The binder covers a patch of helix, loop and exposed strand on a stress-response A/B barrel domain-containing protein from Bacillota. The binder is a nanobody, and every structure and effect on binding described here comes from computation, not experiment.

Target sequence: MVKHVVCMKFKDRGEAPKIAQMLRSLVGKVPTLLSMEVGLDYMQSQRSYDLVLIATYASREALDAYSVHPEHKKVQEYIHGVREAVVAVDYEY

Starting nanobody: QVQLQESGGGLVQPGGSLRLSCAASGRTSSIYVMSWFRQAPGKEREFVAVASWRSGSTFYADSVQGRFTVSRDDAKNTVYLQMNSLKPEDTAVYYCAITARVSEDRYELYWGQGTQVTVSA

A model of the two together, with the target as the first chain:
């Protein structure tokens, strides 16, 4: 199993609810996305980001298939235009 | 809650076929993805196949591509794993799993109890 954890900060944090909805819409559209949680930050401290994605995939190959999926690419293109920063961790478990 | 029941496991000769079933009951409207995993004795659980419950899109592990086919019966809330050209290496407990929406923001993976498949030379 692979865990994919991404924290995003947007140029305008008001984008975060829309991005969360776009990410949620991928479940069932991209079959290799086996679990997902999307959270919006409430702390808003100096070190806070705006949104977290926590997702699971069956394997590294399954995550690769997700990454290139057309539905994910549409969401990724929108995110690229509005994001200020992104950090990620991917690990097997 | 969704309950999962696997069936269809058994003993088969190399080159043979089996069809596994996974029937879902309960809050089945919350199901988005159904998947198959397997675990051989002394090994980690490994991915076999996945299908979108909604669209029917599929994805297979390389080790089963071309031999295994996943299909579904929406009316019965059941997914099937057709296993053809079975090899001794396919011997494992096969688990059904589902991805279900548990809240607006969270989709979780739930596991069945497993069914034994034995491919005996």
């Amino acid at each position: 199993m692979v865990k994919h954890v991404v924290c995003m900060k947007f140029k305008d944090r008001g984008e975060a609810p829309k991005i969360a909805q776009m990410l949620r819409s991928l479940v069932g559209k991209v079959p290799t996305l086996l679990s997902m949680e999307v959270g919006l930050d409430y702390m808003q401290s100096q070190r806070s980001y705006d949104l977290v994605l926590i997702a699971t995939y069956a394997s590294r190959e399954a995550l690769d298939a997700y990454s290139v999926h057309p539905e994910h690419k549409k969401v990724q293109e929108y995110i690229h235009g509005v994001r200020e920063a992104v950090v990620a961790v991917d690990y097997e478990y | 809650q969704v309950q999962l029941q696997e069936s269809g496991g058994g003993l088969v000769q190399p080159g043979g076929s089996l069809r596994l079933s996974c029937a879902a009951s309960g809050r089945t409207s919350s199901i988005y993805v159904m998947s198959w995993f397997r675990q051989a004795p002394g090994k980690e659980r490994e991915f076999v196949a996945v299908a979108s419950w909604r669209s029917g899109s599929t994805f297979y592990a390389d080790s089963v591509q071309g031999r295994f086919t996943v299909s579904r019966d929406d009316a019965k809330n059941t997914v099937y794993l057709q296993m053809n050209s079975l090899k001794p290496e396919d011997t494992a407990v096969y688990y059904c799993a589902i991805t279900a929406r548990v809240s607006e923001d969270r989709y979780e993976l739930y596991w069945g109890q497993g069914t034994q498949v034995t491919v005996s030379a």

Numbering runs sequentially along each chain and follows no antibody scheme. On the target, helical Arg24 leads into a loop from Val27 to Leu33, then a strand from Leu34 to Val38. The nanobody's CDR1 and CDR2 cover the loop, with CDR2 also reaching Ala62 and Ala65 on another helix. CDR3 follows the strand and meets Arg24, while the framework rests against Met1, Leu34 and Ala58. Each variant is made from the running best, initially the starting design, and compared with it.

The first variant carries Y107I in CDR3, where Tyr107 lies against target Arg24, Val27 and Met36 and shares a backbone hydrogen bond with Met36. Predicted binding drops sharply, and the mutation is discarded. No reliable pose emerges, but a shorter, branched side chain plausibly cannot cover the surface that the ring does.

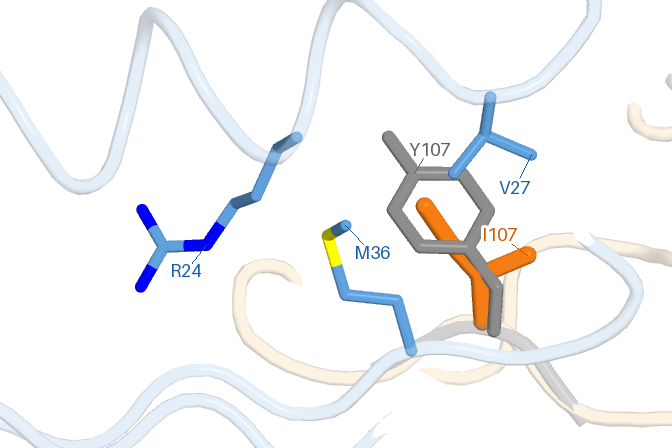
Y107I beside target Arg24, Val27 and Met36, with the old side chain gray, the new one orange and target residues blue. In every panel, a dashed line is a polar contact in that particular model; only those that persist from model to model count as bonds in the text.

E104R and Y107F come together, changing that same tyrosine and a glutamate that forms a salt bridge with target Arg24. The computed consequence for complex formation is a gain, making this the running best. Phe107 keeps the backbone bond and the contacts with Arg24 and Val27, so the hydroxyl appears dispensable. Arg104 lies against Arg24 despite their like charges. These contacts do not explain the gain, and neither mutation can be credited alone.

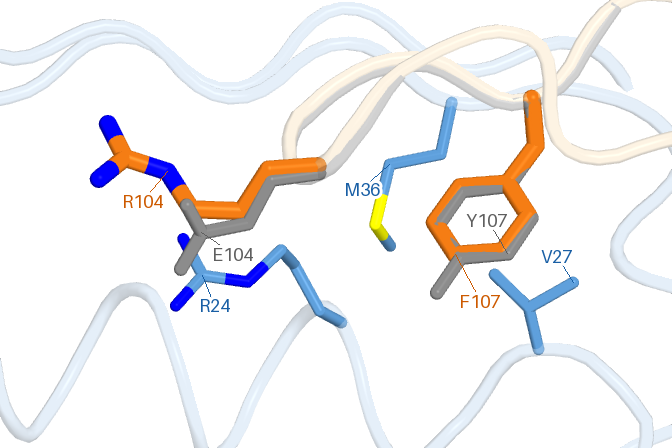
Y107F and E104R with target Arg24, Val27 and Met36.

S52R replaces a CDR2 serine that hydrogen-bonds to the backbone of target Gly28, while F107Y restores the tyrosine beside Arg24 and Val27. With both, the binder is expected to bind far less tightly, and the running best stands. The complex cannot be modelled with confidence. Since the starting design accommodates Tyr107, suspicion falls on the bulky arginine so close to the target loop.

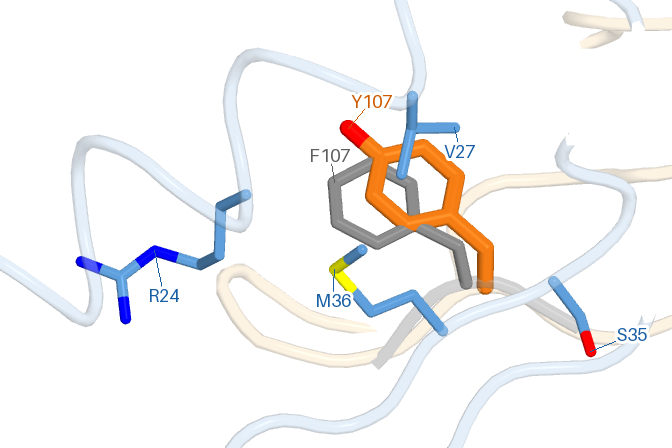
F107Y with target Arg24, Val27, Ser35 and Met36.

V50L alters a CDR2 valine resting on target Pro31, and D105G removes a CDR3 salt bridge to Arg24. The modelled grip of this variant loosens greatly, so it is set aside. Leu50 reaches Thr32 as well as Pro31. Gly105 retains a backbone bond to target Val38, but the salt bridge is gone and binder Arg104 no longer leans on Arg24. A slacker CDR3 or crowding at position 50 could be responsible.

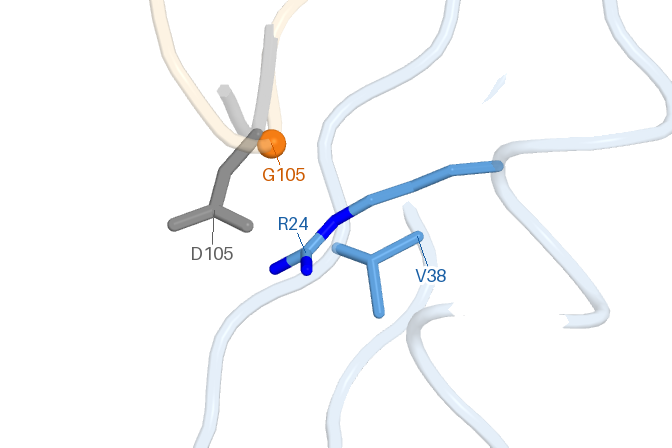
D105G with target Arg24 and Val38.

F59N and R104Y modify a CDR2 ring that contacts target Thr32 and Ala65 and the arginine beside Arg24. Predicted affinity falls steeply, and neither is kept. There is no trustworthy pose to inspect. A small polar amide may be a poor substitute for a ring on this largely nonpolar surface, though Tyr104 could also contribute.

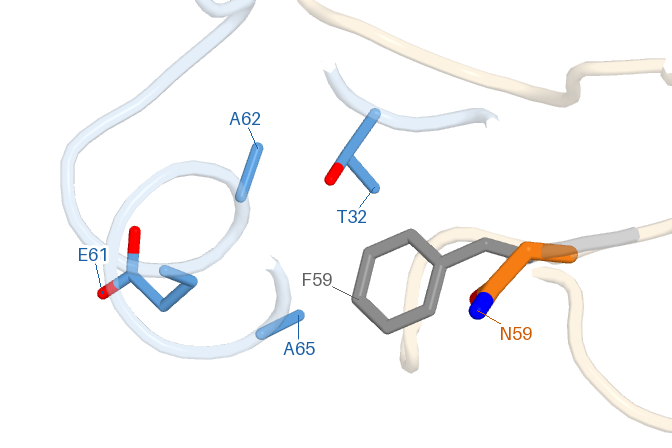
F59N, laid onto the earlier design's pose, with target Thr32, Glu61, Ala62 and Ala65.

Y32L changes the CDR1 tyrosine lying over target Val27 and Gly28, and R106H changes the CDR3 arginine against Glu37. Computed binding drops a long way, leaving the running best unchanged. Leu32 holds Val27 but loses Gly28, and His106 only grazes the strand. Both losses may matter, since a flat ring suits the exposed backbone of a glycine and arginine complements an acidic neighbour.

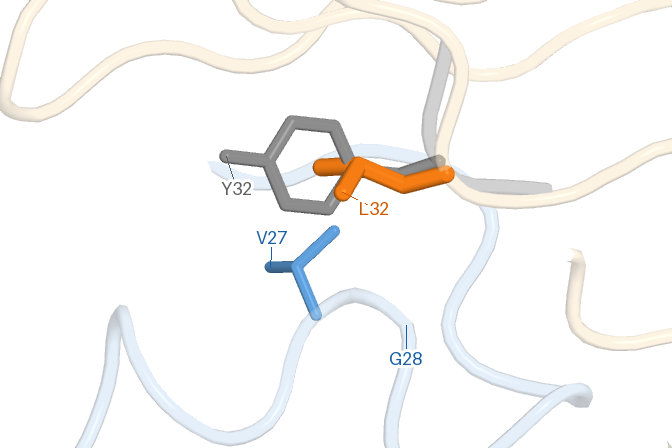
Y32L with target Val27 and Gly28.

S55T adds a methyl group to a CDR2 serine that just brushes target Gly28. The predicted result is a gain in binding, and the variant becomes the running best. Thr55 makes only glancing contact with Gly28 and Lys29, too little to explain the improvement. Its branched side chain may help settle the CDR2 turn.

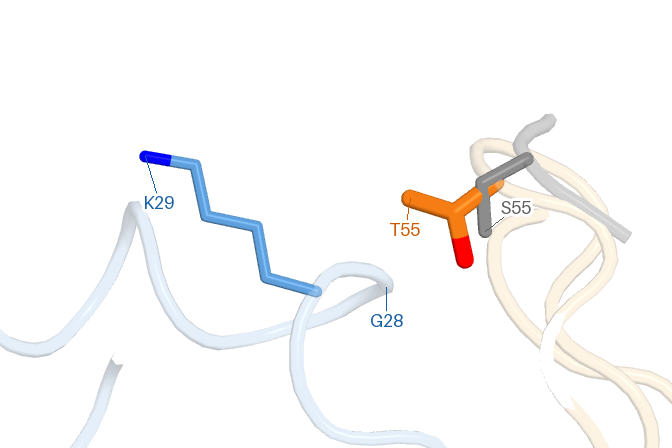
S55T with target Gly28 and Lys29.

T55S takes that methyl away again, while D105E lengthens the aspartate paired with target Arg24. The binder is expected to bind less tightly, so Thr55 and Asp105 stay. Glu105 still touches Arg24 and keeps the backbone bond to Val38, but forms no salt bridge, and binder Arg104 loses its packing against Arg24. Undoing the previous gain could account for the decline, so the cost of D105E itself is uncertain.

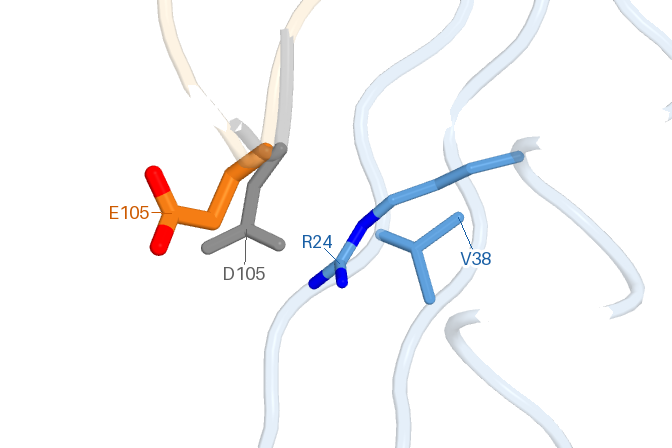
D105E with target Arg24 and Val38.

S52N, on its own, enlarges the serine bonded to the backbone of target Gly28. The predicted grip loosens markedly, and serine is retained. Asn52 preserves the hydrogen bond and presses against Gly28, but binder Tyr32 loses Gly28 and Phe59 loses target Ala62, even as Leu109 gains Leu34. The likely lesson, consistent with the S52R variant, is that this site has room only for a small residue.

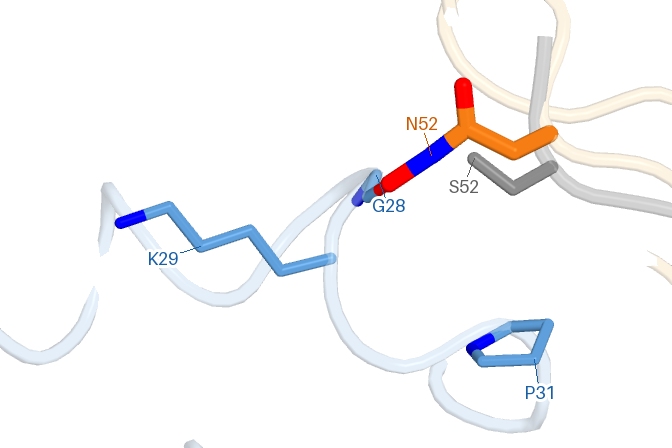
S52N with target Gly28, Lys29 and Pro31.

V33N in CDR1 and S57E in CDR2 modify residues that only skim the target loop around Pro31. Modelled affinity rises, and both join the running best. Asn33 hydrogen-bonds to the backbone of target Pro31 and Leu33, Glu57 hydrogen-bonds to target His69, and both rest against Pro31. Together these additions seem to outweigh a lost bond from the backbone of binder Arg104 to Arg24, though their separate shares are unknown.

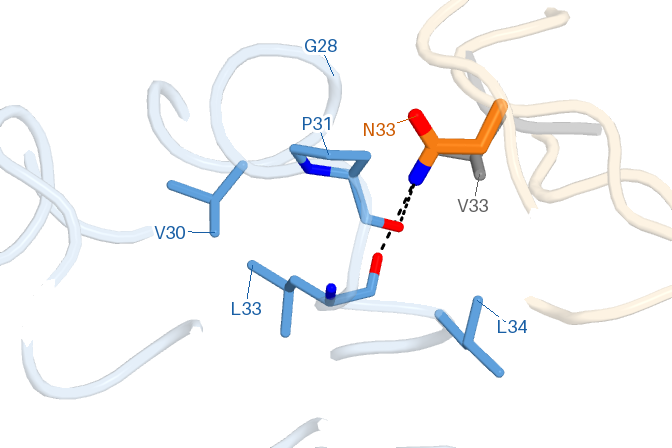
V33N with target Gly28, Val30, Pro31, Leu33 and Leu34.

Y32I replaces the ring over target Val27 and Gly28, and F59H the ring against Thr32, Ala62 and Ala65. Predicted binding drops heavily, and the pair is rejected. Ile32 touches only Val27, while the more polar His59 keeps Thr32 but leaves the alanines. Binder Arg54 gains hydrogen bonds to the target backbone at Ser25 and Val27, but also nears the like charge of Lys29. The new bonds apparently cannot replace the lost aromatic packing.

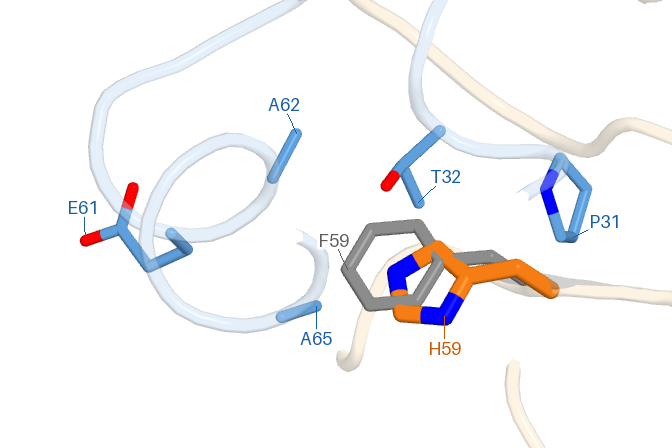
F59H with target Pro31, Thr32, Glu61, Ala62 and Ala65.

F107G strips away the side chain covering target Arg24, Val27 and Met36. For complex formation, the computed consequence is a large loss, and Phe107 remains. As with isoleucine here, no dependable pose is found, which suggests that the ring anchors CDR3.

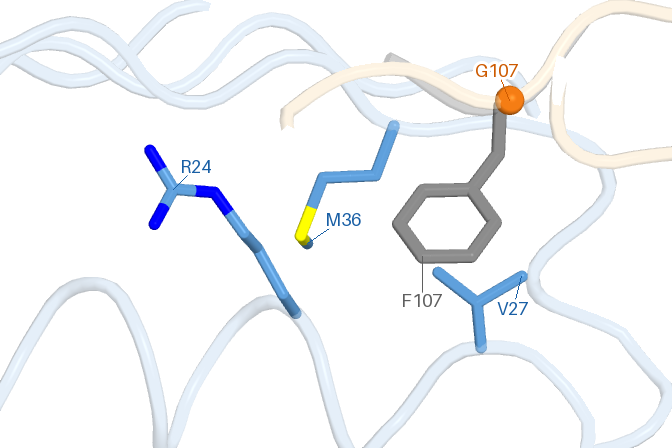
F107G with target Arg24, Val27 and Met36.

F107W enlarges that ring, and E108R reverses the charge of a neighbour in faint contact with target Leu34 and Ser35. The binder is expected to bind about as tightly, so the running best is unchanged. Trp107 makes the same contacts as phenylalanine, and Arg108 stays peripheral. Unless the mutations offset each other, the site seems to accept a larger aromatic without rewarding it.

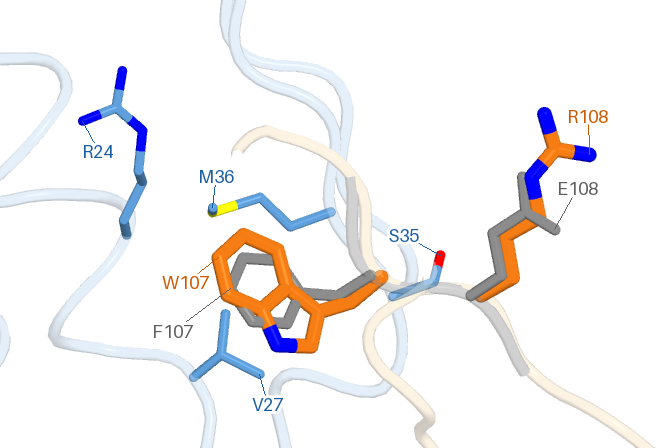
F107W and E108R with target Arg24, Val27, Ser35 and Met36.

Y32F removes the hydroxyl from the ring over target Val27 and Gly28. It comes with T99Q, at a CDR3 threonine that touches target Leu34 and hydrogen-bonds to its backbone. The computed grip loosens severely, and neither is carried forward. Phe32 keeps the ring's contacts and Gln99 even adds a bond to the Leu33 backbone, so the cause is not evident. Binder Asn33 does lose its packing against Pro31, hinting that the longer glutamine disturbs its surroundings.

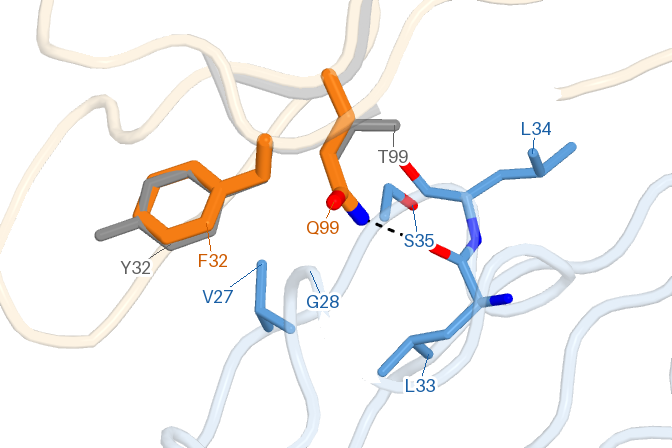
T99Q and Y32F with target Val27, Gly28, Leu33, Leu34 and Ser35.

Y32H and F107S modify both of the aromatic residues that meet target Val27. Predicted affinity falls far below that of the running best, which stands. His32 still contacts Val27 and Gly28. Ser107 keeps Val27 and the backbone bond but no longer covers Arg24 or Met36. This fits a need for a ring at 107, although histidine may share the blame.

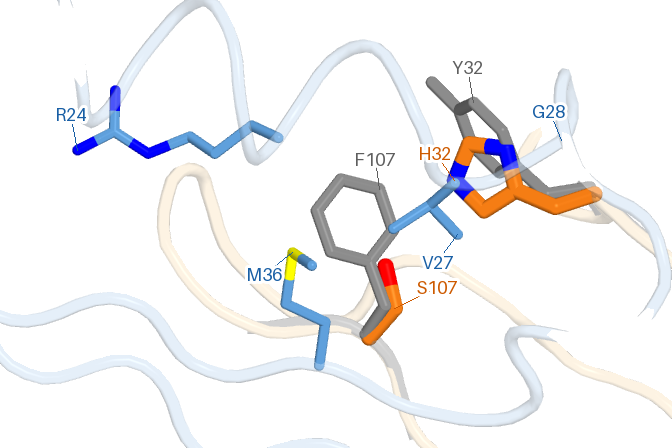
F107S and Y32H with target Arg24, Val27, Gly28 and Met36.

R54K changes a CDR2 arginine against target Gly28, and L109R a CDR3 leucine loosely adjoining Met1, Leu34 and Ser35. Modelled binding drops, and both are discarded. Lys54 keeps Gly28, Arg109 settles against Leu34, and binder Glu57 gains packing with His69. Nothing in these contacts accounts for the decline.

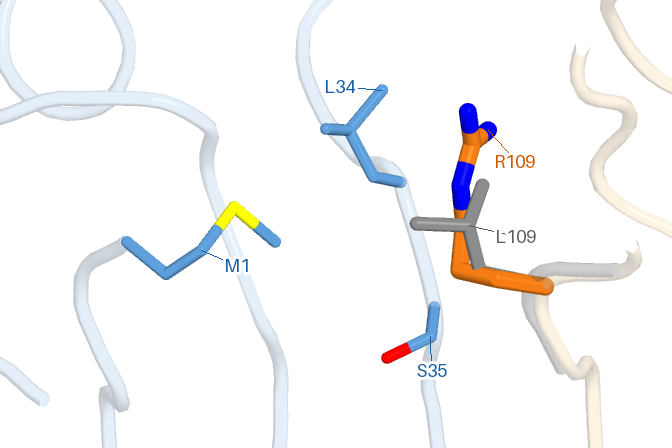
L109R with target Met1, Leu34 and Ser35.

V50G deletes the side chain resting on target Pro31. The prediction is a loss in binding, so valine stays. Gly50 makes no lasting contact, and its binder neighbours rearrange: Phe59 picks up Pro31, Asn33 trades its hold on Pro31 for a bond to the Val30 backbone, and framework Phe37 loses Leu34. Valine probably fills a small space that keeps these contacts in register.

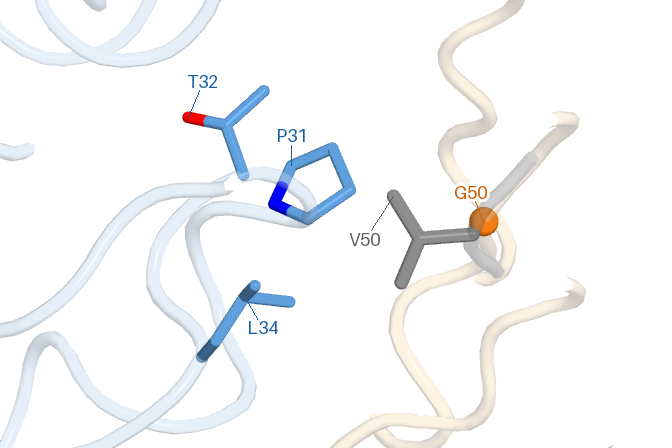
V50G with target Pro31, Thr32 and Leu34.

Y32G removes the ring over target Val27 and Gly28 entirely. The binder is expected to bind less tightly, and tyrosine is kept. Gly32 scarcely reaches either residue, and binder Arg54 now lies against the like-charged target Lys29. Because this mutation comes alone, it is the clearest sign that the tyrosine contributes, presumably by covering the loop.

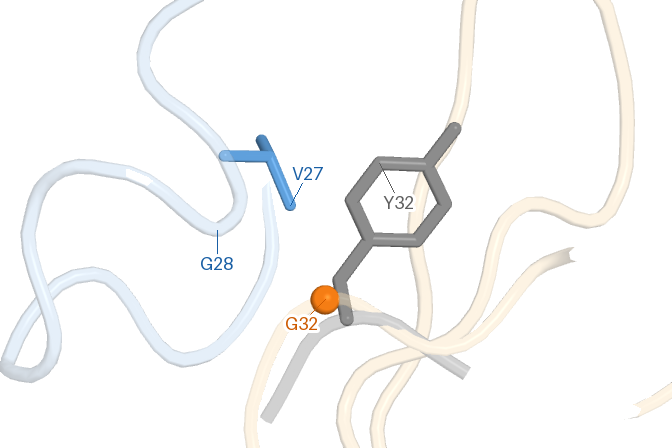
Y32G with target Val27 and Gly28.

The best design overall carries V33N, S55T, S57E, E104R and Y107F. It has a confidently modelled interface and is predicted to bind far better than the starting nanobody.

Final nanobody: QVQLQESGGGLVQPGGSLRLSCAASGRTSSIYNMSWFRQAPGKEREFVAVASWRTGETFYADSVQGRFTVSRDDAKNTVYLQMNSLKPEDTAVYYCAITARVSRDRFELYWGQGTQVTVSA

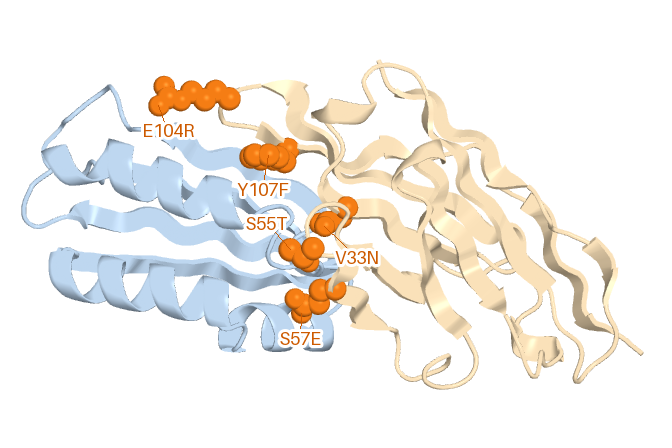
The whole final complex, with the target pale blue, the binder pale orange and the side chains that differ from the start as orange spheres.

Against this target, the predictions favor aromatic rings at binder positions 107, 32 and 59. Position 107, over target Arg24, Val27 and Met36, accommodates phenylalanine, tyrosine or tryptophan, whereas every variant without a ring there fares much worse. Tyrosine is preferred at 32, over Val27 and Gly28. Phenylalanine is preferred at 59, against Thr32 and the helical alanines, though that evidence comes only from paired mutations.

Around the target loop, the predictions favor compact binder residues that fit its shape or bond to its backbone: Asn33, Val50, Ser52 and Thr99, with Thr55 at the rim and Glu57 reaching target His69. Along the strand, the favored design keeps backbone pairing with target Met36 and Val38, with binder Asp105 bridging to Arg24 and Arg106 beside Glu37. The changes to avoid are enlarging Ser52, emptying position 50 and giving up any of these rings. Charge matching and added contacts are unreliable guides on their own, since the favored design places an arginine beside target Arg24 and several variants gain contacts while losing predicted affinity.